The target is a DUF433 domain-containing protein from Cyanobacteriota: MNAKLVDSVVSIIDALDNEDYVLLQERLKNKLIQKTEGVCHGYARIRQTRVPVWTIISFLKQGANSDEILENYPMLTWLDITAAQSYYKDHQTEIDQIIAA

The starting binder is a nanobody, numbered sequentially along its chain: EVQLVESGGGLVQAGGSLRLFCAASGFTSSGYVDAWLRQAPGKRREWVADILGAGITGYADSVKDRFTISRDNAKNTVSLQMNSLKPEDTAIYFCARVDKRDARGDFEDESEYDYWGQGTQVTVSS

A model of the two together, with the target as the first chain:
């Protein structure tokens, strides 16, 4: 664990104005969620994995917690689950239609 | 008991067409991903096509534009229309299914699917 590095990152984040903080959050979300034609049928997916967001949200809606989900996806991290939930918050109709279909 | 049963296989000349059917029975959930996979002699089983919901489909590059997967929810059947058949399409074709609630999302991987038919032989002569 590199606590000094983490503290430095927090200090940089604290120095951002509101607009730059929003941009940072958007850039991090976009780094973690991708759509690529020909991969996962073009659905939103976690990073460069073959894990679509809709399957993560489906398990969450069924009452699974993050630890239970990560047991099904050993290549994922807690950050990935958070990214999927953030994506879902902004794209509910898209994801709900896939789950319901 | 849940069951998937394939039919429609047979011998066909290159350039010909076949339509495969997969009859599903005993399933109680309303949401599944259905797929066709095939196994050629001496090869691993490979994904051919899948269908999610009302017509969201995926196809292997080798069959794209020649094969069409479809699903009739009223009849509980999944079909694979195979056109412009080639000798390299010769294989045992399996239908497979996973409940969407159990799906992990890698539908090209055979381990995704929980239910399988026995397979139907398709032979394409040159």
């Amino acid at each position: 664990m590199n606590a000094k590095l983490v503290d430095s990152v927090v200090s940089i984040i604290d120095a951002l104005d509101n607009e730059d903080y929003v941009l940072l959050q958007e850039r991090l979300k976009n780094k973690l969620i991708q759509k690529t034609e020909g991969v996962c049928h073009g659905y939103a997916r976690i990073r460069q994995t073959r894990v679509p967001v809709w399957t993560i949200i489906s398990f969450l809606k069924q009452g699974a917690n993050s630890d239970e989900i990560l047991e099904n996806y050993p290549m994922l991290t807690w950050l990935d689950i958070t990214a999927a939930q953030s994506y879902y918050k902004d794209h509910q109709t898209e994801i709900d239609q896939i789950i319901a279909a | 008991e849940v069951q998937l049963v394939e039919s429609g296989g047979g011998l066909v000349q290159a350039g010909g067409s076949l339509r495969l059917f997969c009859a599903a029975s005993g399933f109680t959930s309303s949401g599944y991903v259905d797929a066709w996979l095939r196994q050629a002699p001496g090869k691993r089983r490979e994904w051919v096509a899948d269908i999610l919901g009302a017509g969201i489909t995926g196809y292997a590059d080798s069959v794209k534009d020649r094969f069409t997967i479809s699903r009739d929810n009223a009849k509980n059947t999944v079909s694979l229309q195979m056109n412009s058949l080639k000798p390299e399409d010769t294989a045992i074709y399996f239908c497979a299914r996973v409940d969407k609630r159990d799906a992990r999302g890698d539908f090209e991987d055979e381990s995704e699917y929980d239910y399988w038919g026995q397979g139907t032989q398709v032979t394409v002569s040159s």

All structures and binding effects described here are computed, not measured.

## Mutant 1: R104->D

For the R104->D variant, predicted affinity declines from that of the starting design. R104, in the binder's CDR3 loop, rests against target N72 and Y73 and makes backbone hydrogen bonds to T55 and Y73. With aspartate, no reliable binding mode emerges. Its short, acidic side chain probably cannot replace arginine's packing.

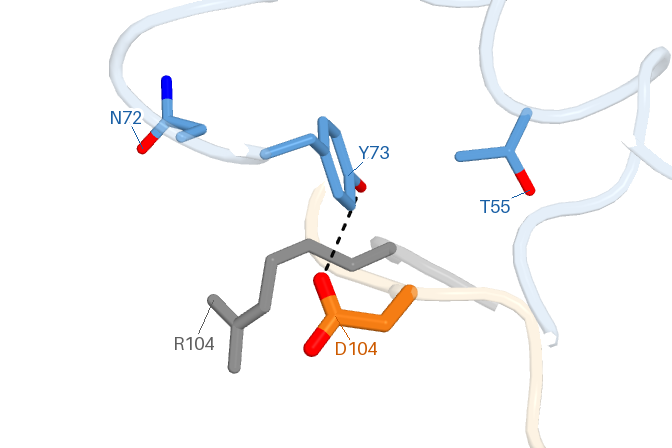
R104->D, with the old side chain in gray, the new one in orange and target T55, N72 and Y73 in blue. Here and below, any dashes link polar atoms that lie close in one sampled model; a bond that most other predictions lack is treated as absent in the text.

## Mutant 2: G58->L

Introducing G58->L into the starting binder lowers its predicted affinity. G58, in CDR2, only grazes target H41, and the leucine variant cannot be placed with confidence. There may be too little room here for a bulky side chain.

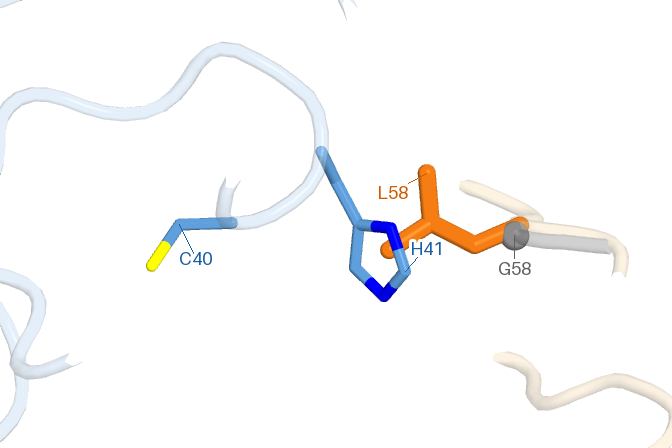
G58->L, overlaid on the earlier design's pose, beside target C40 and H41.

## Mutant 3: G31->R

One would expect the G31->R variant to bind far more tightly than the starting design. G31, in CDR1, has no steady target contact, whereas arginine just reaches target A100. Binder F107 also gains packing against target H41. These modest changes only partly explain so large a gain. The edit is carried forward.

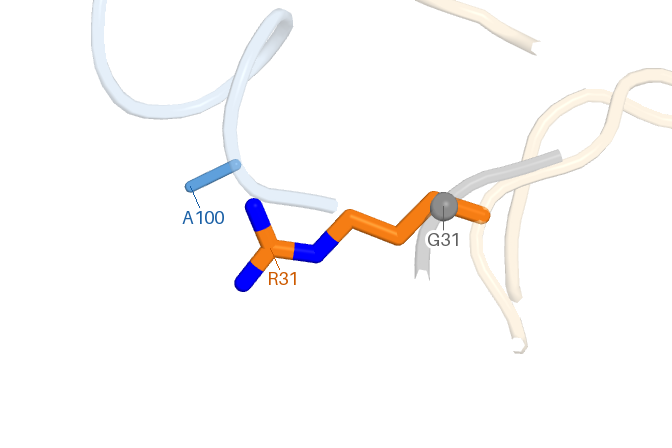
G31->R, shown with target A100.

## Mutant 4: G105->E

For the G105->E variant, computed affinity falls far below that of the best design so far. G105, in CDR3, lightly brushes target R50, P52 and T55. Glutamate leaves no convincing complex, which suggests that crowding outweighs any attraction to the positive R50.

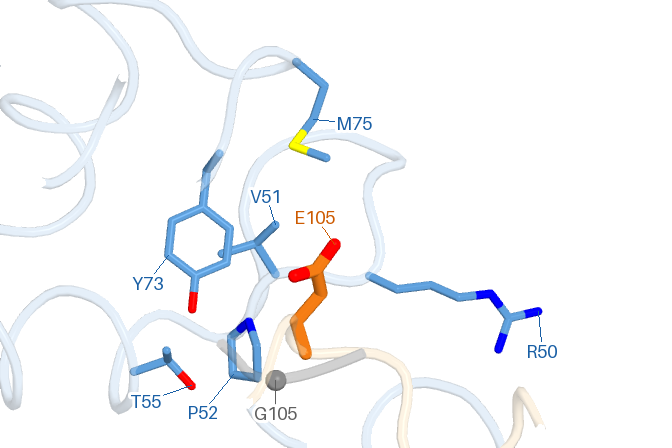
G105->E among target residues including R50, P52 and T55.

## Mutant 5: A103->S

Introducing A103->S sharply lowers predicted affinity. A103, in CDR3, makes light contact with target W54, T55, F59 and Y73, and with serine the binder's placement becomes uncertain. A hydroxyl may be costly to bury among these mostly aromatic neighbors.

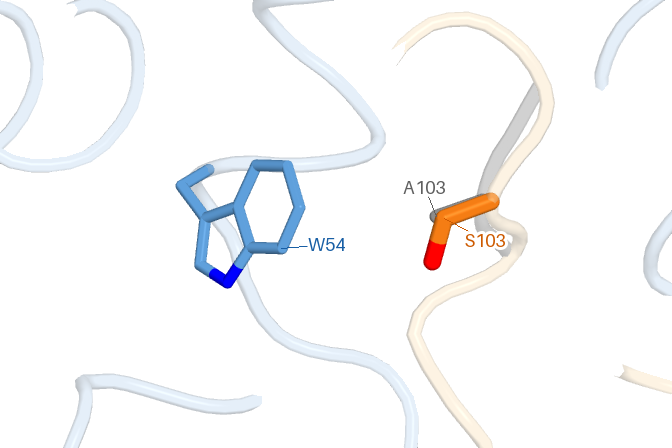
A103->S, shown with target W54.

## Mutant 6: G105->Y

The G105->Y variant is expected to bind far more weakly than the best design so far. Where glycine skims target R50, P52 and T55, tyrosine yields no dependable pose. An aromatic ring fares as poorly as an acid, pointing to size or backbone shape more than charge.

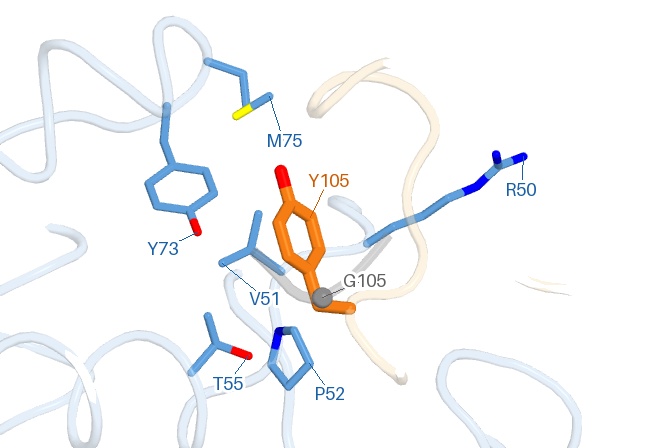
G105->Y, with target neighbors including R50, P52, T55 and Y73.

## Mutant 7: R101->F

For the R101->F variant, modelled affinity drops steeply. R101, in CDR3, lies against target Q62 and forms a backbone hydrogen bond with it. The mutant has no well-defined bound arrangement. A rigid, nonpolar ring plausibly suits this polar neighbor less well than flexible arginine does.

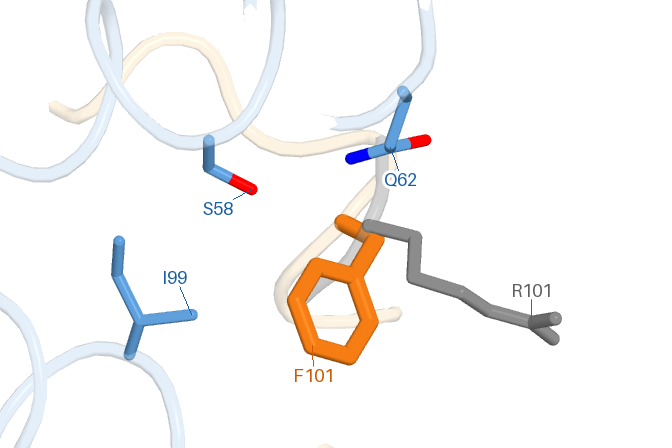
R101->F near target S58, Q62 and I99.

## Mutant 8: A54->D

Introducing A54->D into the binder raises its predicted affinity. Neither alanine nor aspartate at this CDR2 position touches the target consistently, so the contacts do not explain the gain. The edit is kept, and the best design so far now carries G31->R/A54->D.

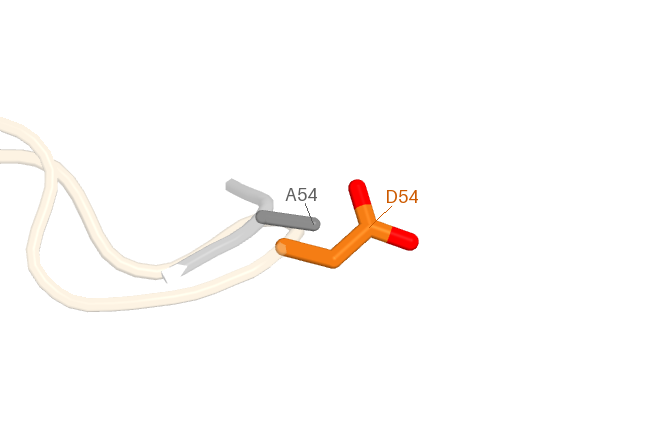
A54->D, with no target residue close enough to be drawn.

## Mutant 9: I56->S

One would expect the I56->S variant to bind much more weakly than the best design so far. I56, in CDR2, packs against target H41 and Y43. Serine stays against H41 and adds hydrogen bonds to it, but gives up Y43, which now hydrogen-bonds to binder D54.

Elsewhere, binder L52 loses target W54, binder F107 loses target H41, and binder K100 loses its hydrogen bond to the target's I99 backbone. The new polar contacts apparently cannot make up for the lost packing.

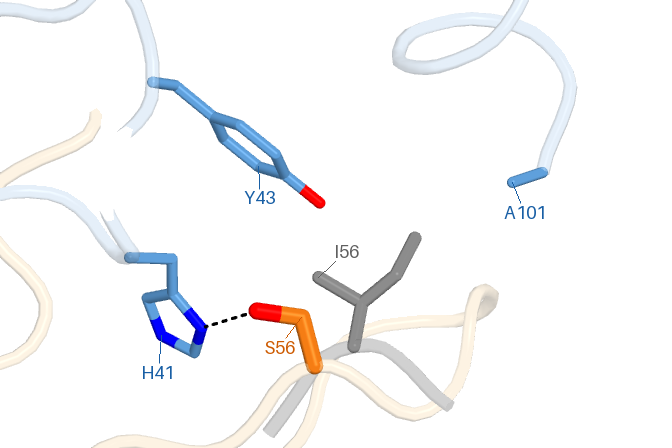
I56->S beside target H41, Y43 and A101.

## Mutant 10: L52->K

For the L52->K variant, predicted affinity declines sharply. L52, in CDR2, nestles against the rings of target H41, Y43 and W54. Lysine gives no trustworthy pose, possibly because it brings a charge and a different shape to a patch that fits leucine.

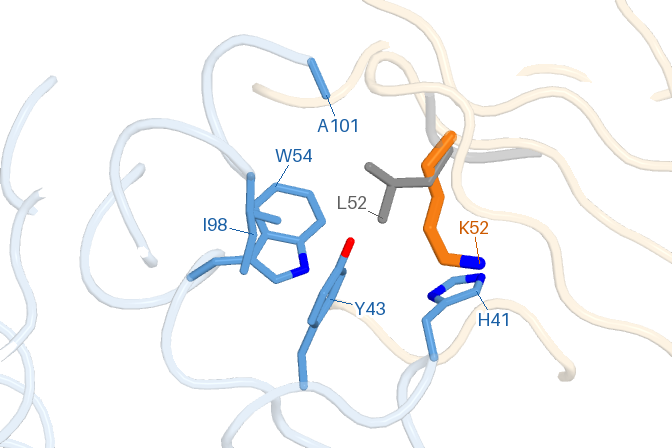
L52->K, overlaid on the earlier design's pose, with target residues including H41, Y43 and W54.

## Mutant 11: K100->I

Introducing K100->I greatly lowers computed affinity. K100, in CDR3, lies against target W54 and hydrogen-bonds to the backbone of I98, I99 and A101 at the target's C-terminal end. The mutant cannot be positioned reliably. Isoleucine is hydrophobic like lysine's stem, but lacks the amino group that probably anchors those backbone carbonyls.

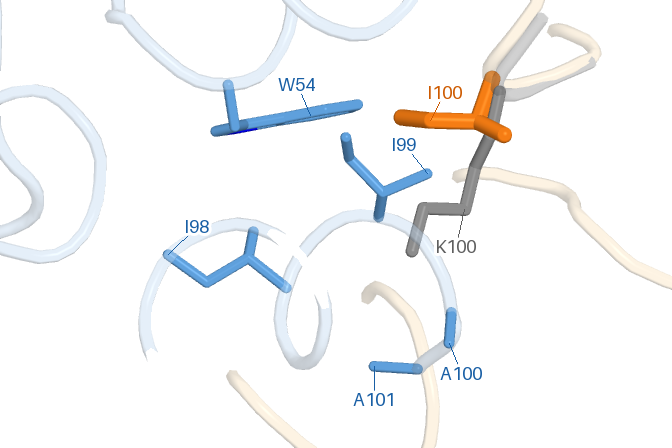
K100->I, overlaid on the earlier design's pose, with target W54 and I98 through A101.

## Mutant 12: L52->I

The L52->I variant is expected to bind far more weakly than the best design so far. Isoleucine keeps leucine's contact with target H41 but loses Y43 and W54, and binder F107 also parts from H41. Both side chains are hydrophobic and equal in size, so the position of the branch seems to matter.

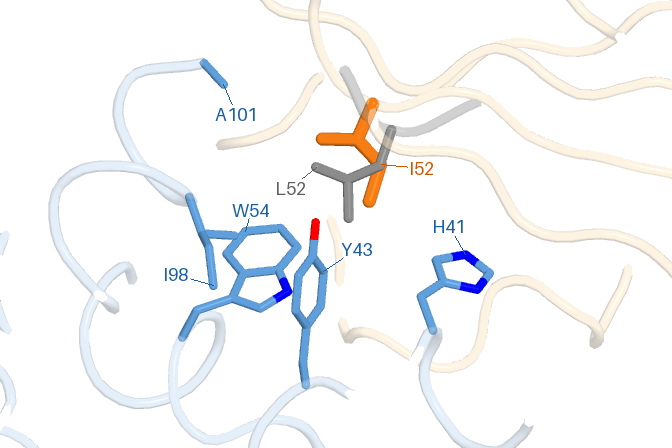
L52->I among target residues including H41, Y43 and W54.

## Mutant 13: G105->T

For the G105->T variant, modelled affinity falls steeply. Glycine's light contacts with target R50, P52 and T55 again give way to an uncertain pose. Since even modestly sized threonine is poorly tolerated, the loop may need glycine's minimal bulk or its unusual backbone freedom.

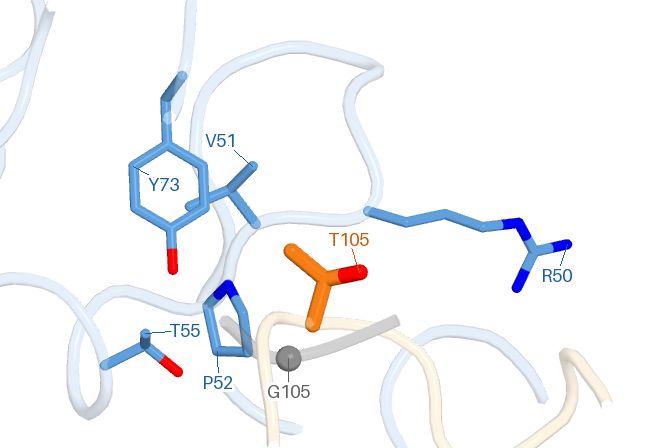
G105->T beside target R50, V51, P52, T55 and Y73.

## Mutant 14: D106->Y

Introducing D106->Y lowers predicted affinity by a wide margin. D106, in CDR3, sits against target R50. Tyrosine instead meets target V51, Y73 and M75, while binder R104 gains contact with target F59. The added packing seems a poor trade for a negative charge beside R50.

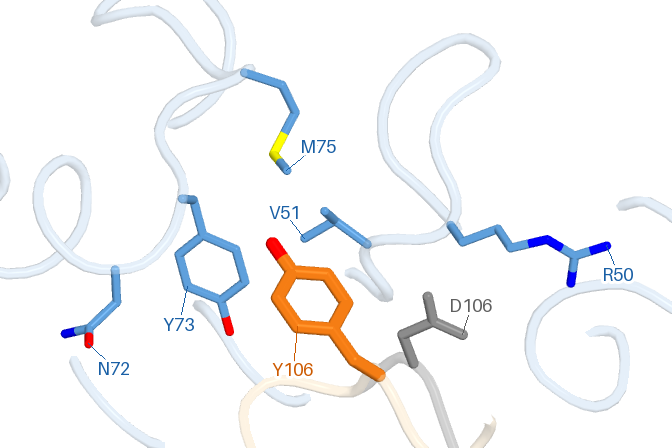
D106->Y with target R50, V51, N72, Y73 and M75.

## Mutant 15: R101->F

One would expect R101->F, now made in the design that includes A54->D, to weaken binding greatly. This time a pose emerges, and phenylalanine retains the packing and backbone hydrogen bond with target Q62. Binder D54 and K100 gain packing against target A101 and I99, respectively.

However, K100 loses its hydrogen bond to the I99 backbone, binder L52 leaves target W54, and binder F107 leaves target H41. The cost may therefore come from a shifted fit across the interface.

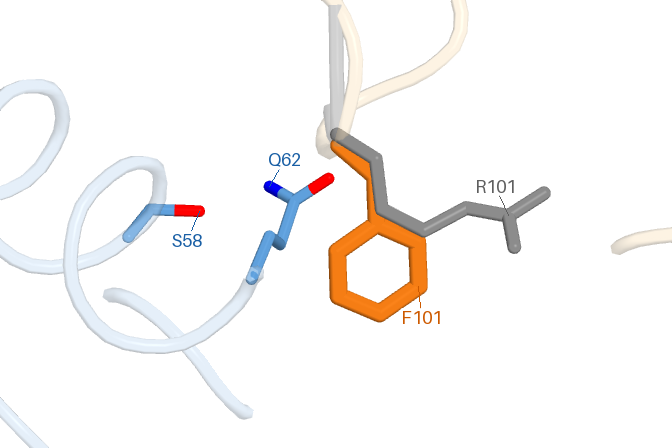
R101->F beside target S58 and Q62.

## Mutant 16: G53->M

For the G53->M variant, computed affinity drops far below that of the best design so far. G53, in CDR2, only just contacts target A101, whereas methionine presses against both A101 and W54. Binder D54 gains a hydrogen bond to target Y43, and binder R104 reaches target F59.

Meanwhile, binder L52 and K100 both lose target W54, and K100 loses its hydrogen bond to the target's I98 backbone. Methionine appears to displace better partners for the tryptophan.

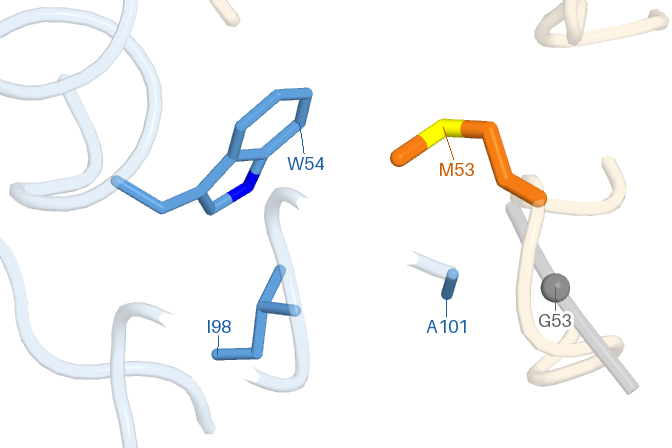
G53->M near target W54, I98 and A101.

## The final design

The best design overall carries G31->R/A54->D: EVQLVESGGGLVQAGGSLRLFCAASGFTSSRYVDAWLRQAPGKRREWVADILGDGITGYADSVKDRFTISRDNAKNTVSLQMNSLKPEDTAIYFCARVDKRDARGDFEDESEYDYWGQGTQVTVSS

It is predicted to bind far more tightly than the starting design, with moderate confidence in the modelled interface. In this complex, binder R31 hydrogen-bonds to the backbone of target A100.

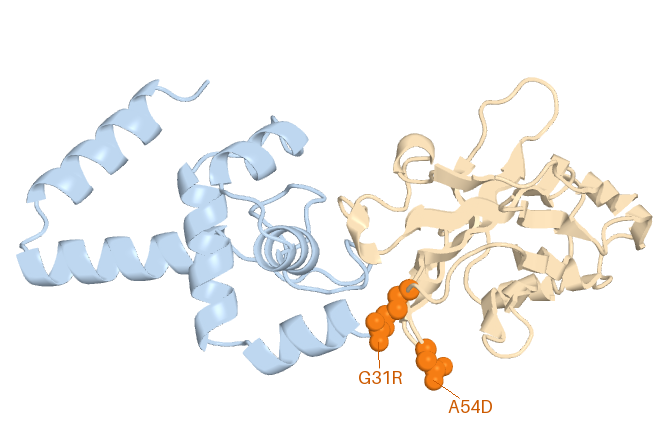
The final complex, with the target in pale blue, the binder in pale orange and the G31->R/A54->D side chains as orange spheres.

## What this target wants from a binder

The predictions favor closely fitted hydrophobic side chains against target H41, Y43 and W54, supplied by binder L52, I56 and F107, with binder D50 hydrogen-bonding to H41. They favor long, positive hydrogen-bond donors, K100 and R31, at the target's C-terminal backbone. Binder R101 suits target Q62, and binder R104 suits target N72 and Y73. Target R50 is met by the binder's acidic D106 and by E108, which forms a salt bridge. Aspartate is also preferred to alanine at binder position 54, for unclear reasons.

The predictions argue against enlarging the binder's G53, G58, A103 or G105, and against changing even the branching of L52. They also disfavor edits that add contacts at the expense of the packing on target W54, the hydrogen bonds from binder K100 or the acid beside target R50.